Design review of a nanobody against a Campylobacterota addiction module antitoxin

The nanobody covers a surface formed by the N-terminal strand and two helices of an addiction module antitoxin from Campylobacterota. Aliphatic and aromatic side chains make up much of this patch, alongside lysines on the first helix and a glutamate and a glutamine on the second. All structures here are computer models, and every effect on binding is predicted from them rather than measured.

Target sequence: MRIEVLNAFKKEFKNLLKKDKFLIDEYESLISQLQTNPYLGTSIGDSRYKIRLKNSSNNKGKSGGYRVITYTKIEDTIVLVYIYSKNDIENVSTEKIDTIIKSYKNN

Starting nanobody sequence: EVQLVESGGGLVQPGGSLRLSCAASGFPFDLYYMSWVRQAPGKGLEWIGRISTDGSTNYNPSLKSLVTISRDNSKNTLYLQMNSLRAEDTATYYCARELFVSVDPDDVILYYWGQGTTVTVSS

The predicted pose of the binder on its target:
Amino acid sequence: MRIEVLNAFKKEFKNLLKKDKFLIDEYESLISQLQTNPYLGTSIGDSRYKIRLKNSSNNKGKSGGYRVITYTKIEDTIVLVYIYSKNDIENVSTEKIDTIIKSYKNN
Amino acid sequence: EVQLVESGGGLVQPGGSLRLSCAASGFPFDLYYMSWVRQAPGKGLEWIGRISTDGSTNYNPSLKSLVTISRDNSKNTLYLQMNSLRAEDTATYYCARELFVSVDPDDVILYYWGQGTTVTVSS
């Protein structure tokens, strides 16, 4: 099982990490879980999954936290496509995710 | 928790050899590129090289004739072999792990660092 991380994910992750230093622990846990369960999270179609990460710097309960969008390639590669905070946006548009994945595939 | 612990430093005579080890724990070692970095007394950080998950290496061109980086994924251990050591190789040597699982050579961000092991090359 291979795990790849797209530039869109890296950019958003670095910005979020500035605000929440404990996000790094959730990322490490995510990588470990994906090694044993490549279908982690809730399917959103087209080989894409949405995964919830908690926000340990914020005790606001279930409505907080982060979402990670993944894409699973046929060759057993899991791609970390995007991450966002529920505090910043409710959801990421399908069009944005499509654009990011299309750019990845053309490289 | 991610931990990196270097060992194998010490005093060595000029022309000698030394093998440093870095014991890794708390993360899936076989998924990450690893680097060695050194810092001579009073100097800035100098990147030595990196090793991919499959053992392929890239070195600082000024150091590549002096060093060999290897890894044993079954032991979660990174190695640095140094040969023909000179006084200028006196430094603290650190192992470091990249932040992301990434294969992009231009996107190296070393987030986790060991405490370092000191190598002194002197008569």

Numbering runs sequentially along each chain and follows no antibody scheme. Residues belong to the nanobody unless marked as the target's. Each design is built on and compared with the parent sequence, meaning the best one so far.

The first design combines Val101Trp and Ser102Arg in CDR3. Val101 rests against target Ile3 and Ile31 and makes a backbone hydrogen bond to target Tyr27, while Ser102 hydrogen-bonds to target Lys10. Predicted affinity is far lower, and the model finds no reliable way to place the nanobody. Tryptophan may be too bulky for the space between strand and helix, and arginine may be repelled by the lysine, but the two effects cannot be separated.

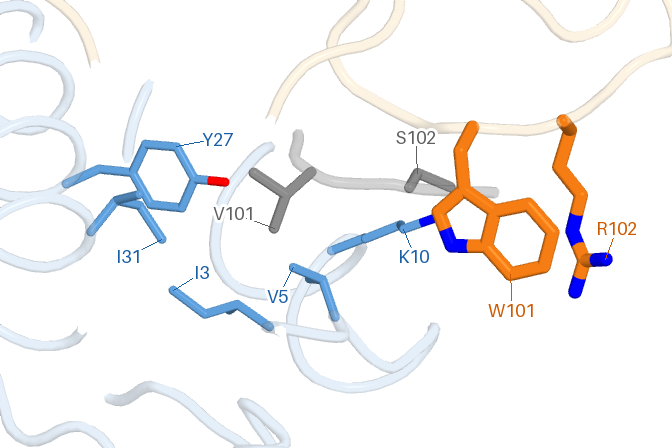
Val101Trp and Ser102Arg overlaid on the parent pose near target Ile3, Lys10, Tyr27 and Ile31, with old side chains gray, new ones orange and target residues blue. Each close-up shows one of several predicted models, with close polar atoms joined by dashes; the description keeps to bonds found in a majority of the models.

Phe100Met is next paired with Ser102Arg. Phe100 sits among target Val5, Phe9, Lys10, Phe13 and Tyr27, and Ser102 has its hydrogen bond to target Lys10. The pair is predicted to weaken binding greatly, and no dependable complex emerges. A flexible methionine may fill this largely aromatic pocket less well than a ring, although the arginine shared with the previous design could account for both results.

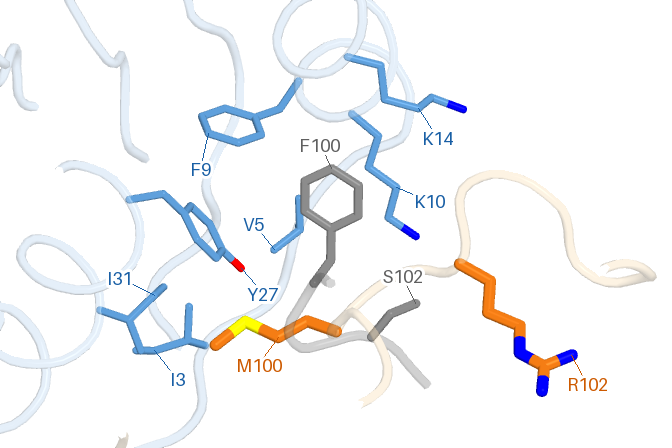
Phe100Met and Ser102Arg overlaid on the parent pose near target Val5, Phe9, Lys10 and Tyr27.

Val101Pro alone replaces the valine that touches target Ile3 and Ile31 and bonds through its backbone to target Tyr27. Predicted affinity increases greatly, and this design becomes the parent sequence. Pro101 lies against target Ile3 and Val5, the backbone hydrogen bond to target Tyr27 now comes from Leu99, and Pro28 gains contact with target Ile31. Proline probably holds the loop in a shape that suits the site while offering a compact nonpolar surface to the strand.

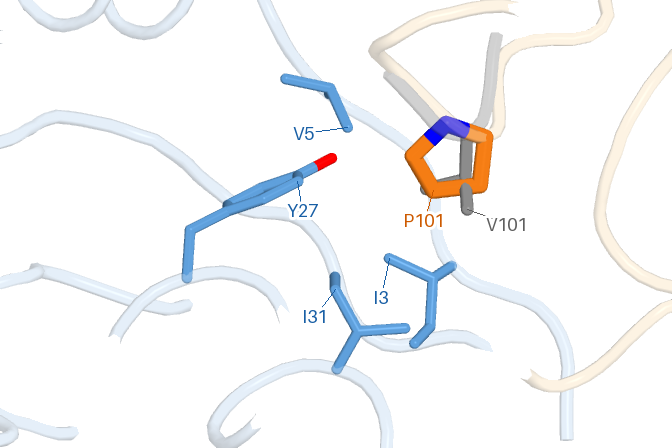
Val101Pro beside target Ile3, Val5, Tyr27 and Ile31.

Pro101Ile and Tyr112Gln change the proline on target Ile3 and Val5 and a tyrosine that both leans on and hydrogen-bonds to target Glu28. The design underperforms severely in silico, with no trustworthy binding geometry. Isoleucine would release the backbone constraint, and glutamine, though able to form hydrogen bonds, lacks the broad face of a ring. Either loss could be responsible.

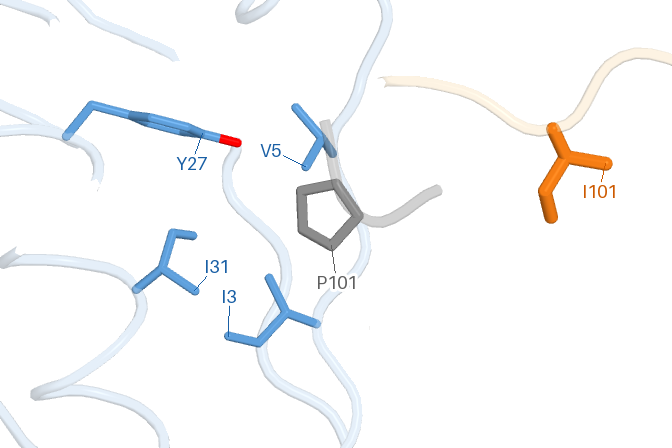
Pro101Ile overlaid on the parent pose near target Ile3, Val5, Tyr27 and Ile31.

Phe27Arg and Phe100Lys exchange two rings for positive charges. Phe27, in CDR1, only grazes target Glu28, whereas Phe100 occupies the pocket around target Phe9 and Phe13. Predicted affinity decreases sharply, and the nanobody's position becomes uncertain. Burying a lysine among nonpolar groups beside target Lys10 is a plausible cause, though the arginine may contribute.

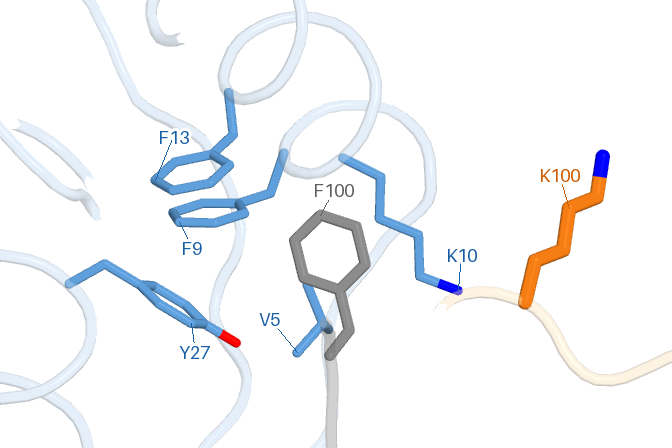
Phe100Lys overlaid on the parent pose among target Val5, Phe9, Lys10, Phe13 and Tyr27.

Ser102Trp comes with Tyr112Lys. In this parent sequence Ser102 just brushes target Lys10, and Tyr112 holds its ring and hydroxyl against target Glu28. Binding is predicted to be much weaker, and the model settles on no convincing arrangement. Tryptophan may crowd the loop, and lysine may be a poor replacement for the ring despite its complementary charge.

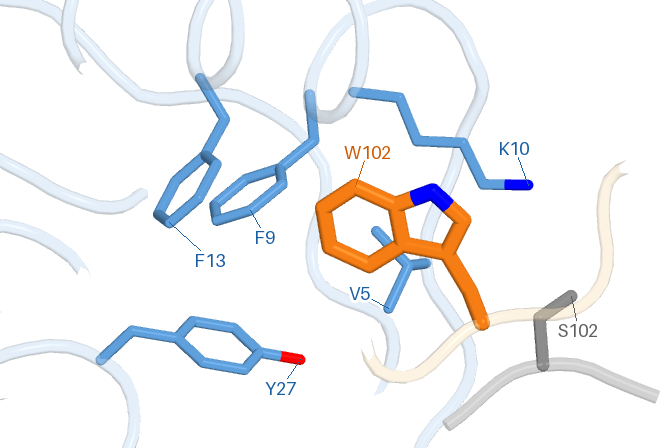
Ser102Trp near target Val5, Phe9, Lys10, Phe13 and Tyr27.

Phe27Asp alters only the ring that grazes target Glu28. Predicted affinity is lower. Asp27 remains at the fringe of that glutamate, but Pro28 loses contact with target Ile31 and Gln35, and Asp107 loses a salt bridge to target Lys14. Like charges may repel here, or the phenylalanine may support the CDR1 shape that presents Pro28 to the helix.

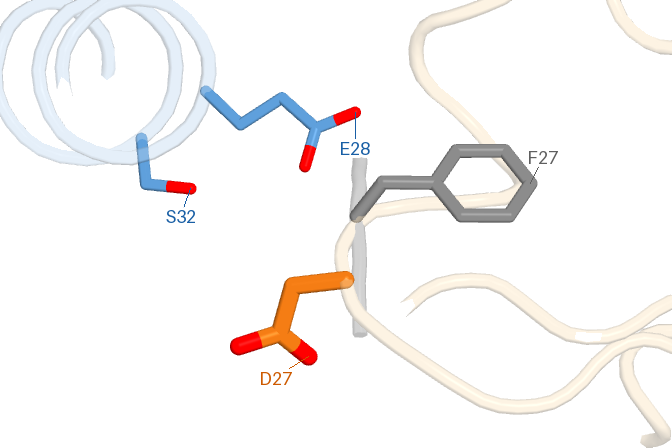
Phe27Asp beside target Glu28 and Ser32.

Pro28Leu and Phe100Leu replace the proline on target Ile31 and Gln35 and the ring in the pocket around target Phe9 and Phe13. Predicted affinity is much lower, and the modelled complex is too uncertain to read contacts from. Both positions stay nonpolar, which suggests that shape or rigidity matters at one of them at least.

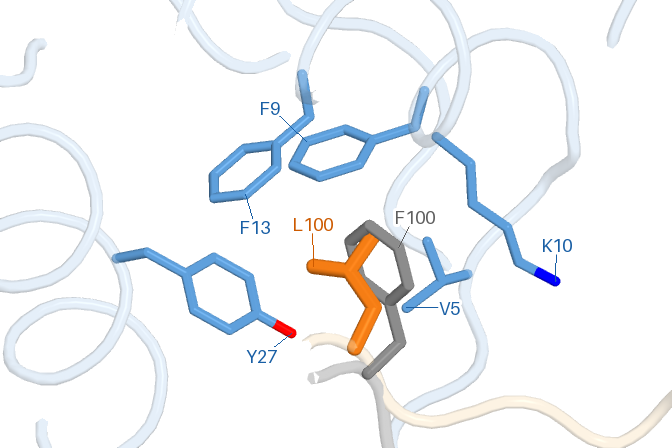
Phe100Leu among target Val5, Phe9, Lys10, Phe13 and Tyr27.

Tyr32Phe and Ser102Gly trim two lightly engaged residues: Tyr32 skims target Tyr27, Glu28 and Ile31, and Ser102 skims target Lys10. The design outperforms the parent sequence in silico, and both substitutions are carried forward. Phe32 settles against target Ile31, and Gly102 just reaches target Ile3. Asp30 gains a hydrogen bond to target Gln35 as Leu31 loses contact with it. Removing the hydroxyl may suit the nonpolar isoleucine, and glycine may ease the turn after Pro101, but neither can be credited alone.

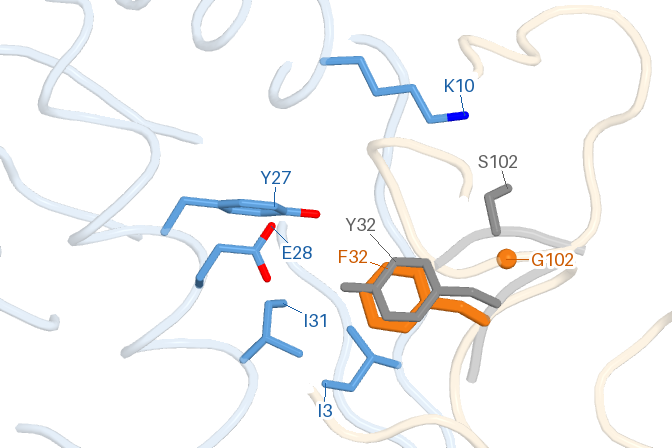
Tyr32Phe and Ser102Gly near target Ile3, Lys10, Tyr27, Glu28 and Ile31.

Pro28Phe is combined with Asp106Glu. Pro28 lies on target Ile31 and Gln35, while Asp106 has no lasting contact with the target. Predicted affinity is essentially unchanged, so the parent sequence stays. Phe28 meets target Ser32 and Gln35, Glu106 remains free, and Leu31 trades target Ile3 for target Gln35. The Asp30 hydrogen bond and the Asp107 salt bridge disappear, so gains and losses may roughly cancel.

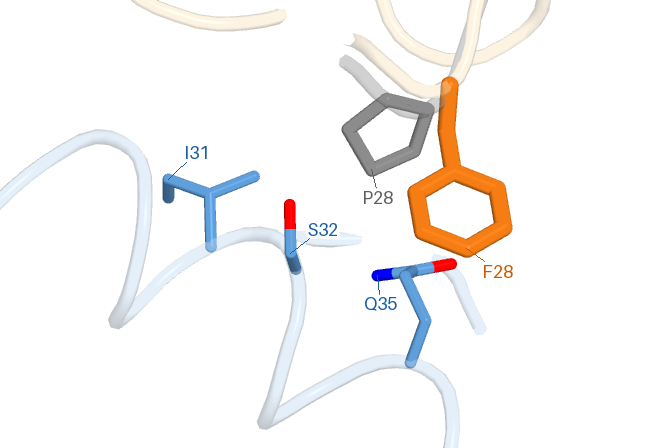
Pro28Phe beside target Ile31, Ser32 and Gln35.

Ile109Tyr and Tyr111Ile swap two CDR3 side chains. Here Ile109 makes only glancing contact with target Lys14, and Tyr111 covers target Leu17 and Ile24. The swap is predicted to weaken binding greatly. Tyr109 engages the lysine no more closely, Ile111 hardly reaches its two partners, and Asp30 loses its hydrogen bond, although Leu31, Leu99 and Phe100 each add a contact. Isoleucine is probably too short to cover the patch that Tyr111 spans, but the effect of Tyr109 is not isolated.

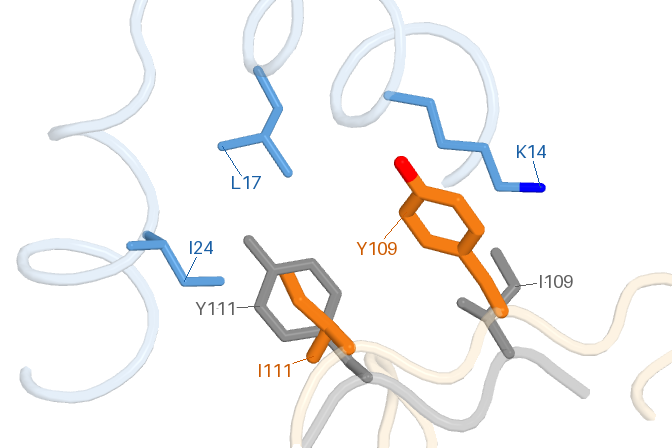
Ile109Tyr and Tyr111Ile near target Lys14, Leu17 and Ile24.

Leu99Met changes a residue that presses on target Phe13 and bonds through its backbone to target Tyr27. Predicted affinity decreases. Met99 keeps both interactions, but Tyr111 loses contact with target Leu17. The branched leucine may brace the neighboring side chains better than a flexible methionine does.

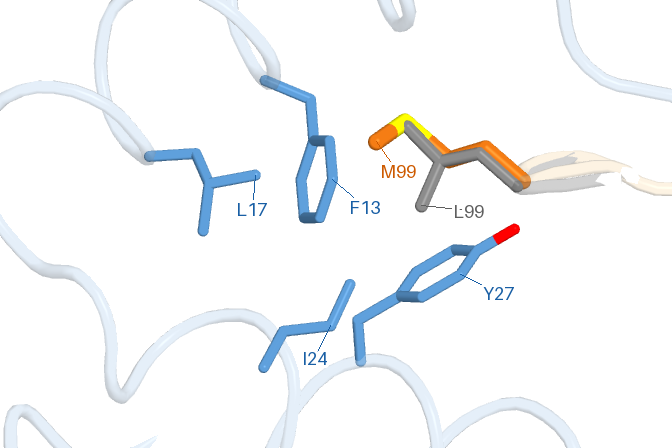
Leu99Met near target Phe13, Leu17, Ile24 and Tyr27.

Phe100Met and Tyr112Phe remove the ring from the pocket around target Phe9 and Phe13 and the hydroxyl that bonds to target Glu28. This design underperforms by a wide margin in silico. Met100 touches the same five target residues as the phenylalanine, while Phe112 only brushes target Ile24 and Glu28. Leu99 gains target Ile24, but framework Val2 leaves target Glu28 and Pro28 leaves target Ile31 and Gln35. The missing hydrogen bond may loosen this side of the interface, and methionine may also fit less snugly than its contacts suggest.

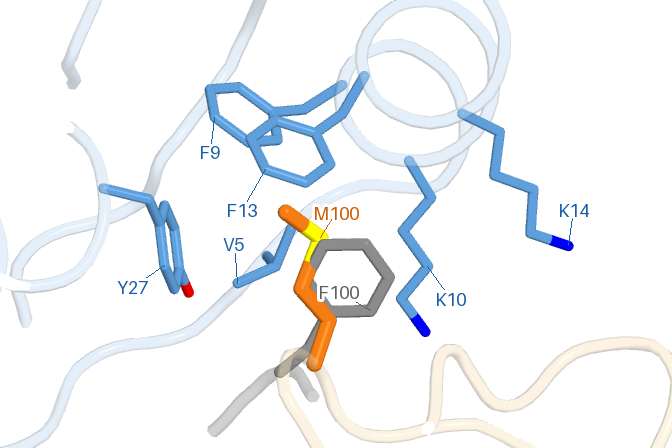
Phe100Met among target Val5, Phe9, Lys10, Phe13, Lys14 and Tyr27.

Asp104Thr and Asp106Glu alter one aspartate at the edge of target Asn7 and Lys10 and another with no consistent partner. The design performs about as well as the parent sequence in silico and is not kept. Neither new side chain holds a target contact, and the Asp107 salt bridge to target Lys14 is lost. That bridge may contribute little, as is common for charge pairs exposed to water.

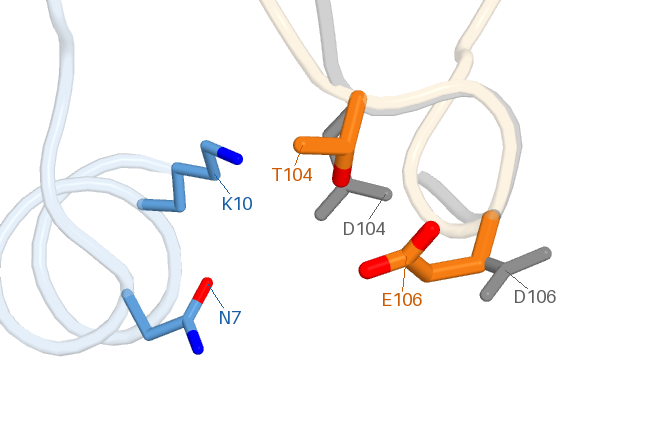
Asp104Thr and Asp106Glu with target Asn7 and Lys10.

Tyr33Ala in CDR1 and Val103Asp in CDR3 change two residues that make no regular contact with the target. Predicted affinity is higher, and both enter the parent sequence. Neither new residue engages the target, and Phe100 loses contact with target Tyr27, so the contacts do not explain the gain. An effect on loop shape or a longer-range attraction to the target's lysines is possible.

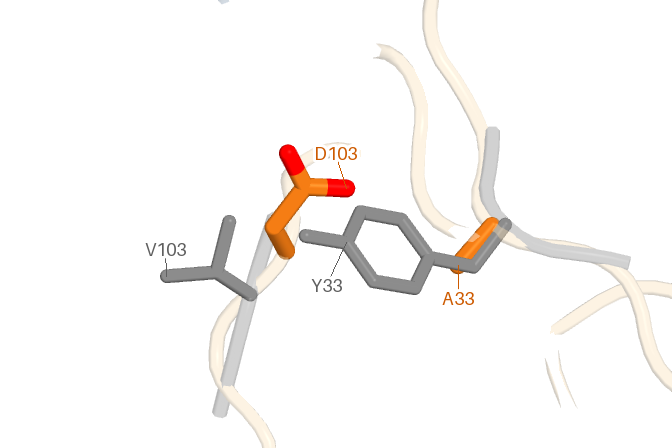
Tyr33Ala and Val103Asp, with no target residue close enough to be drawn.

Phe100Gln and Gly102Trp replace the ring against target Val5, Phe9, Lys10 and Phe13 and the glycine that just reaches target Ile3. Predicted affinity falls steeply, and no reliable bound structure is found. A polar amide likely suits the pocket poorly, and tryptophan may obstruct the adjacent turn.

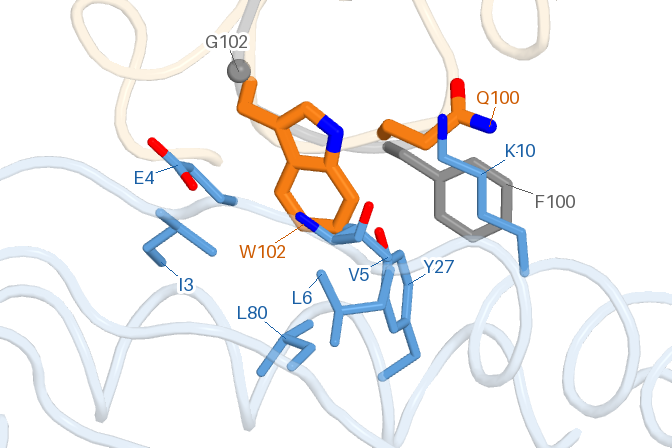
Phe100Gln and Gly102Trp overlaid on the parent pose near target Ile3, Val5, Lys10 and Tyr27.

Phe27Asn and Phe32Asp make two CDR1 positions polar. Phe27 lightly touches target Glu28 and Ser32, and Phe32 rests on target Ile31. Together they are predicted to weaken binding greatly. Neither new residue keeps a target contact, and Val2, Pro28 and Leu31 part from target Glu28, Ile31 and Ile3, respectively, although Leu99 and Phe100 gain packing against target Tyr27. The spread of losses suggests that one or both rings help organize CDR1.

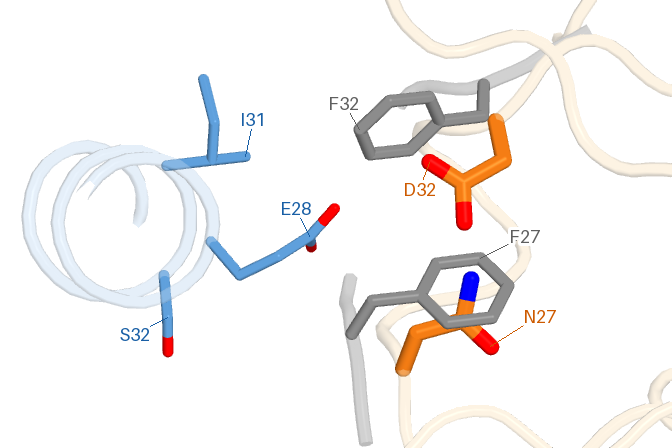
Phe27Asn and Phe32Asp near target Glu28, Ile31 and Ser32.

Tyr112Lys, this time alone, replaces the tyrosine that lies against and hydrogen-bonds to target Glu28. Predicted affinity is far lower. Lys112 forms no salt bridge or other stable target contact, and Tyr111 loses target Leu17. An opposite charge apparently cannot stand in for a well-positioned ring and hydroxyl, and this substitution could by itself explain the earlier result with Ser102Trp.

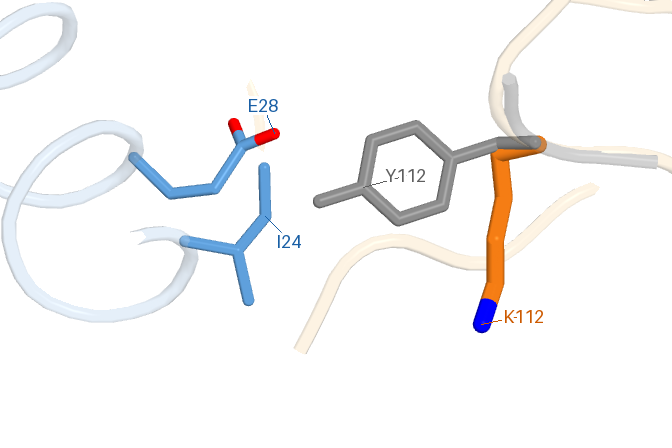
Tyr112Lys near target Ile24 and Glu28.

Arg97Tyr and Asp107Trp put aromatic side chains in place of two that form salt bridges, to target Glu28 and Lys14 respectively. The design underperforms heavily in silico and cannot be placed on the target with confidence. Since the Asp107 bridge vanishes in two other designs at little predicted cost, the loss of Arg97 is the stronger suspect, though the bulk of tryptophan may also matter.

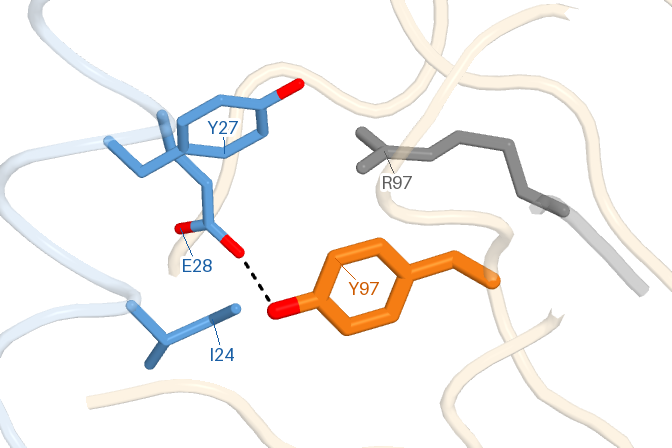
Arg97Tyr near target Ile24, Tyr27 and Glu28.

The best design overall carries Tyr32Phe, Tyr33Ala, Val101Pro, Ser102Gly and Val103Asp. Its predicted affinity is far higher than that of the starting nanobody, and its interface is modelled with confidence.

Best nanobody sequence: EVQLVESGGGLVQPGGSLRLSCAASGFPFDLFAMSWVRQAPGKGLEWIGRISTDGSTNYNPSLKSLVTISRDNSKNTLYLQMNSLRAEDTATYYCARELFPGDDPDDVILYYWGQGTTVTVSS

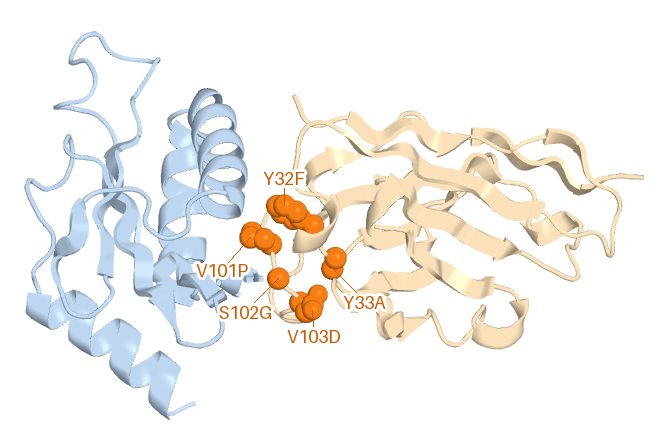
The whole complex, with the target pale blue, the nanobody pale orange and side chains that differ from the start as orange spheres.

The predictions favor a nonpolar CDR3 core, with Leu99 on target Phe13, Phe100 among target Val5, Phe9, Lys10 and Phe13, and Pro101 against target Ile3, Val5 and Ile31. Single substitutions support leucine over methionine at 99 and, strongly, proline over valine at 101. Phenylalanine at 100 and a small residue at 102 are favored consistently, but only on the evidence of paired substitutions.

Around that core, the predictions favor meeting target Glu28 with Tyr112 and, less certainly, Arg97. They also point to a large ring at 111 over target Leu17 and Ile24, and to phenylalanines at 27 and 32, the latter on target Ile31. Asp104 and Asp107 pair with target Lys10 and Lys14 in the best design, although positions 104 and 106, like 28, show some tolerance for change. The choices to avoid are lysine at 112, aspartate at 27 and, on the paired evidence, polar or charged residues at 100 and bulky ones at 102.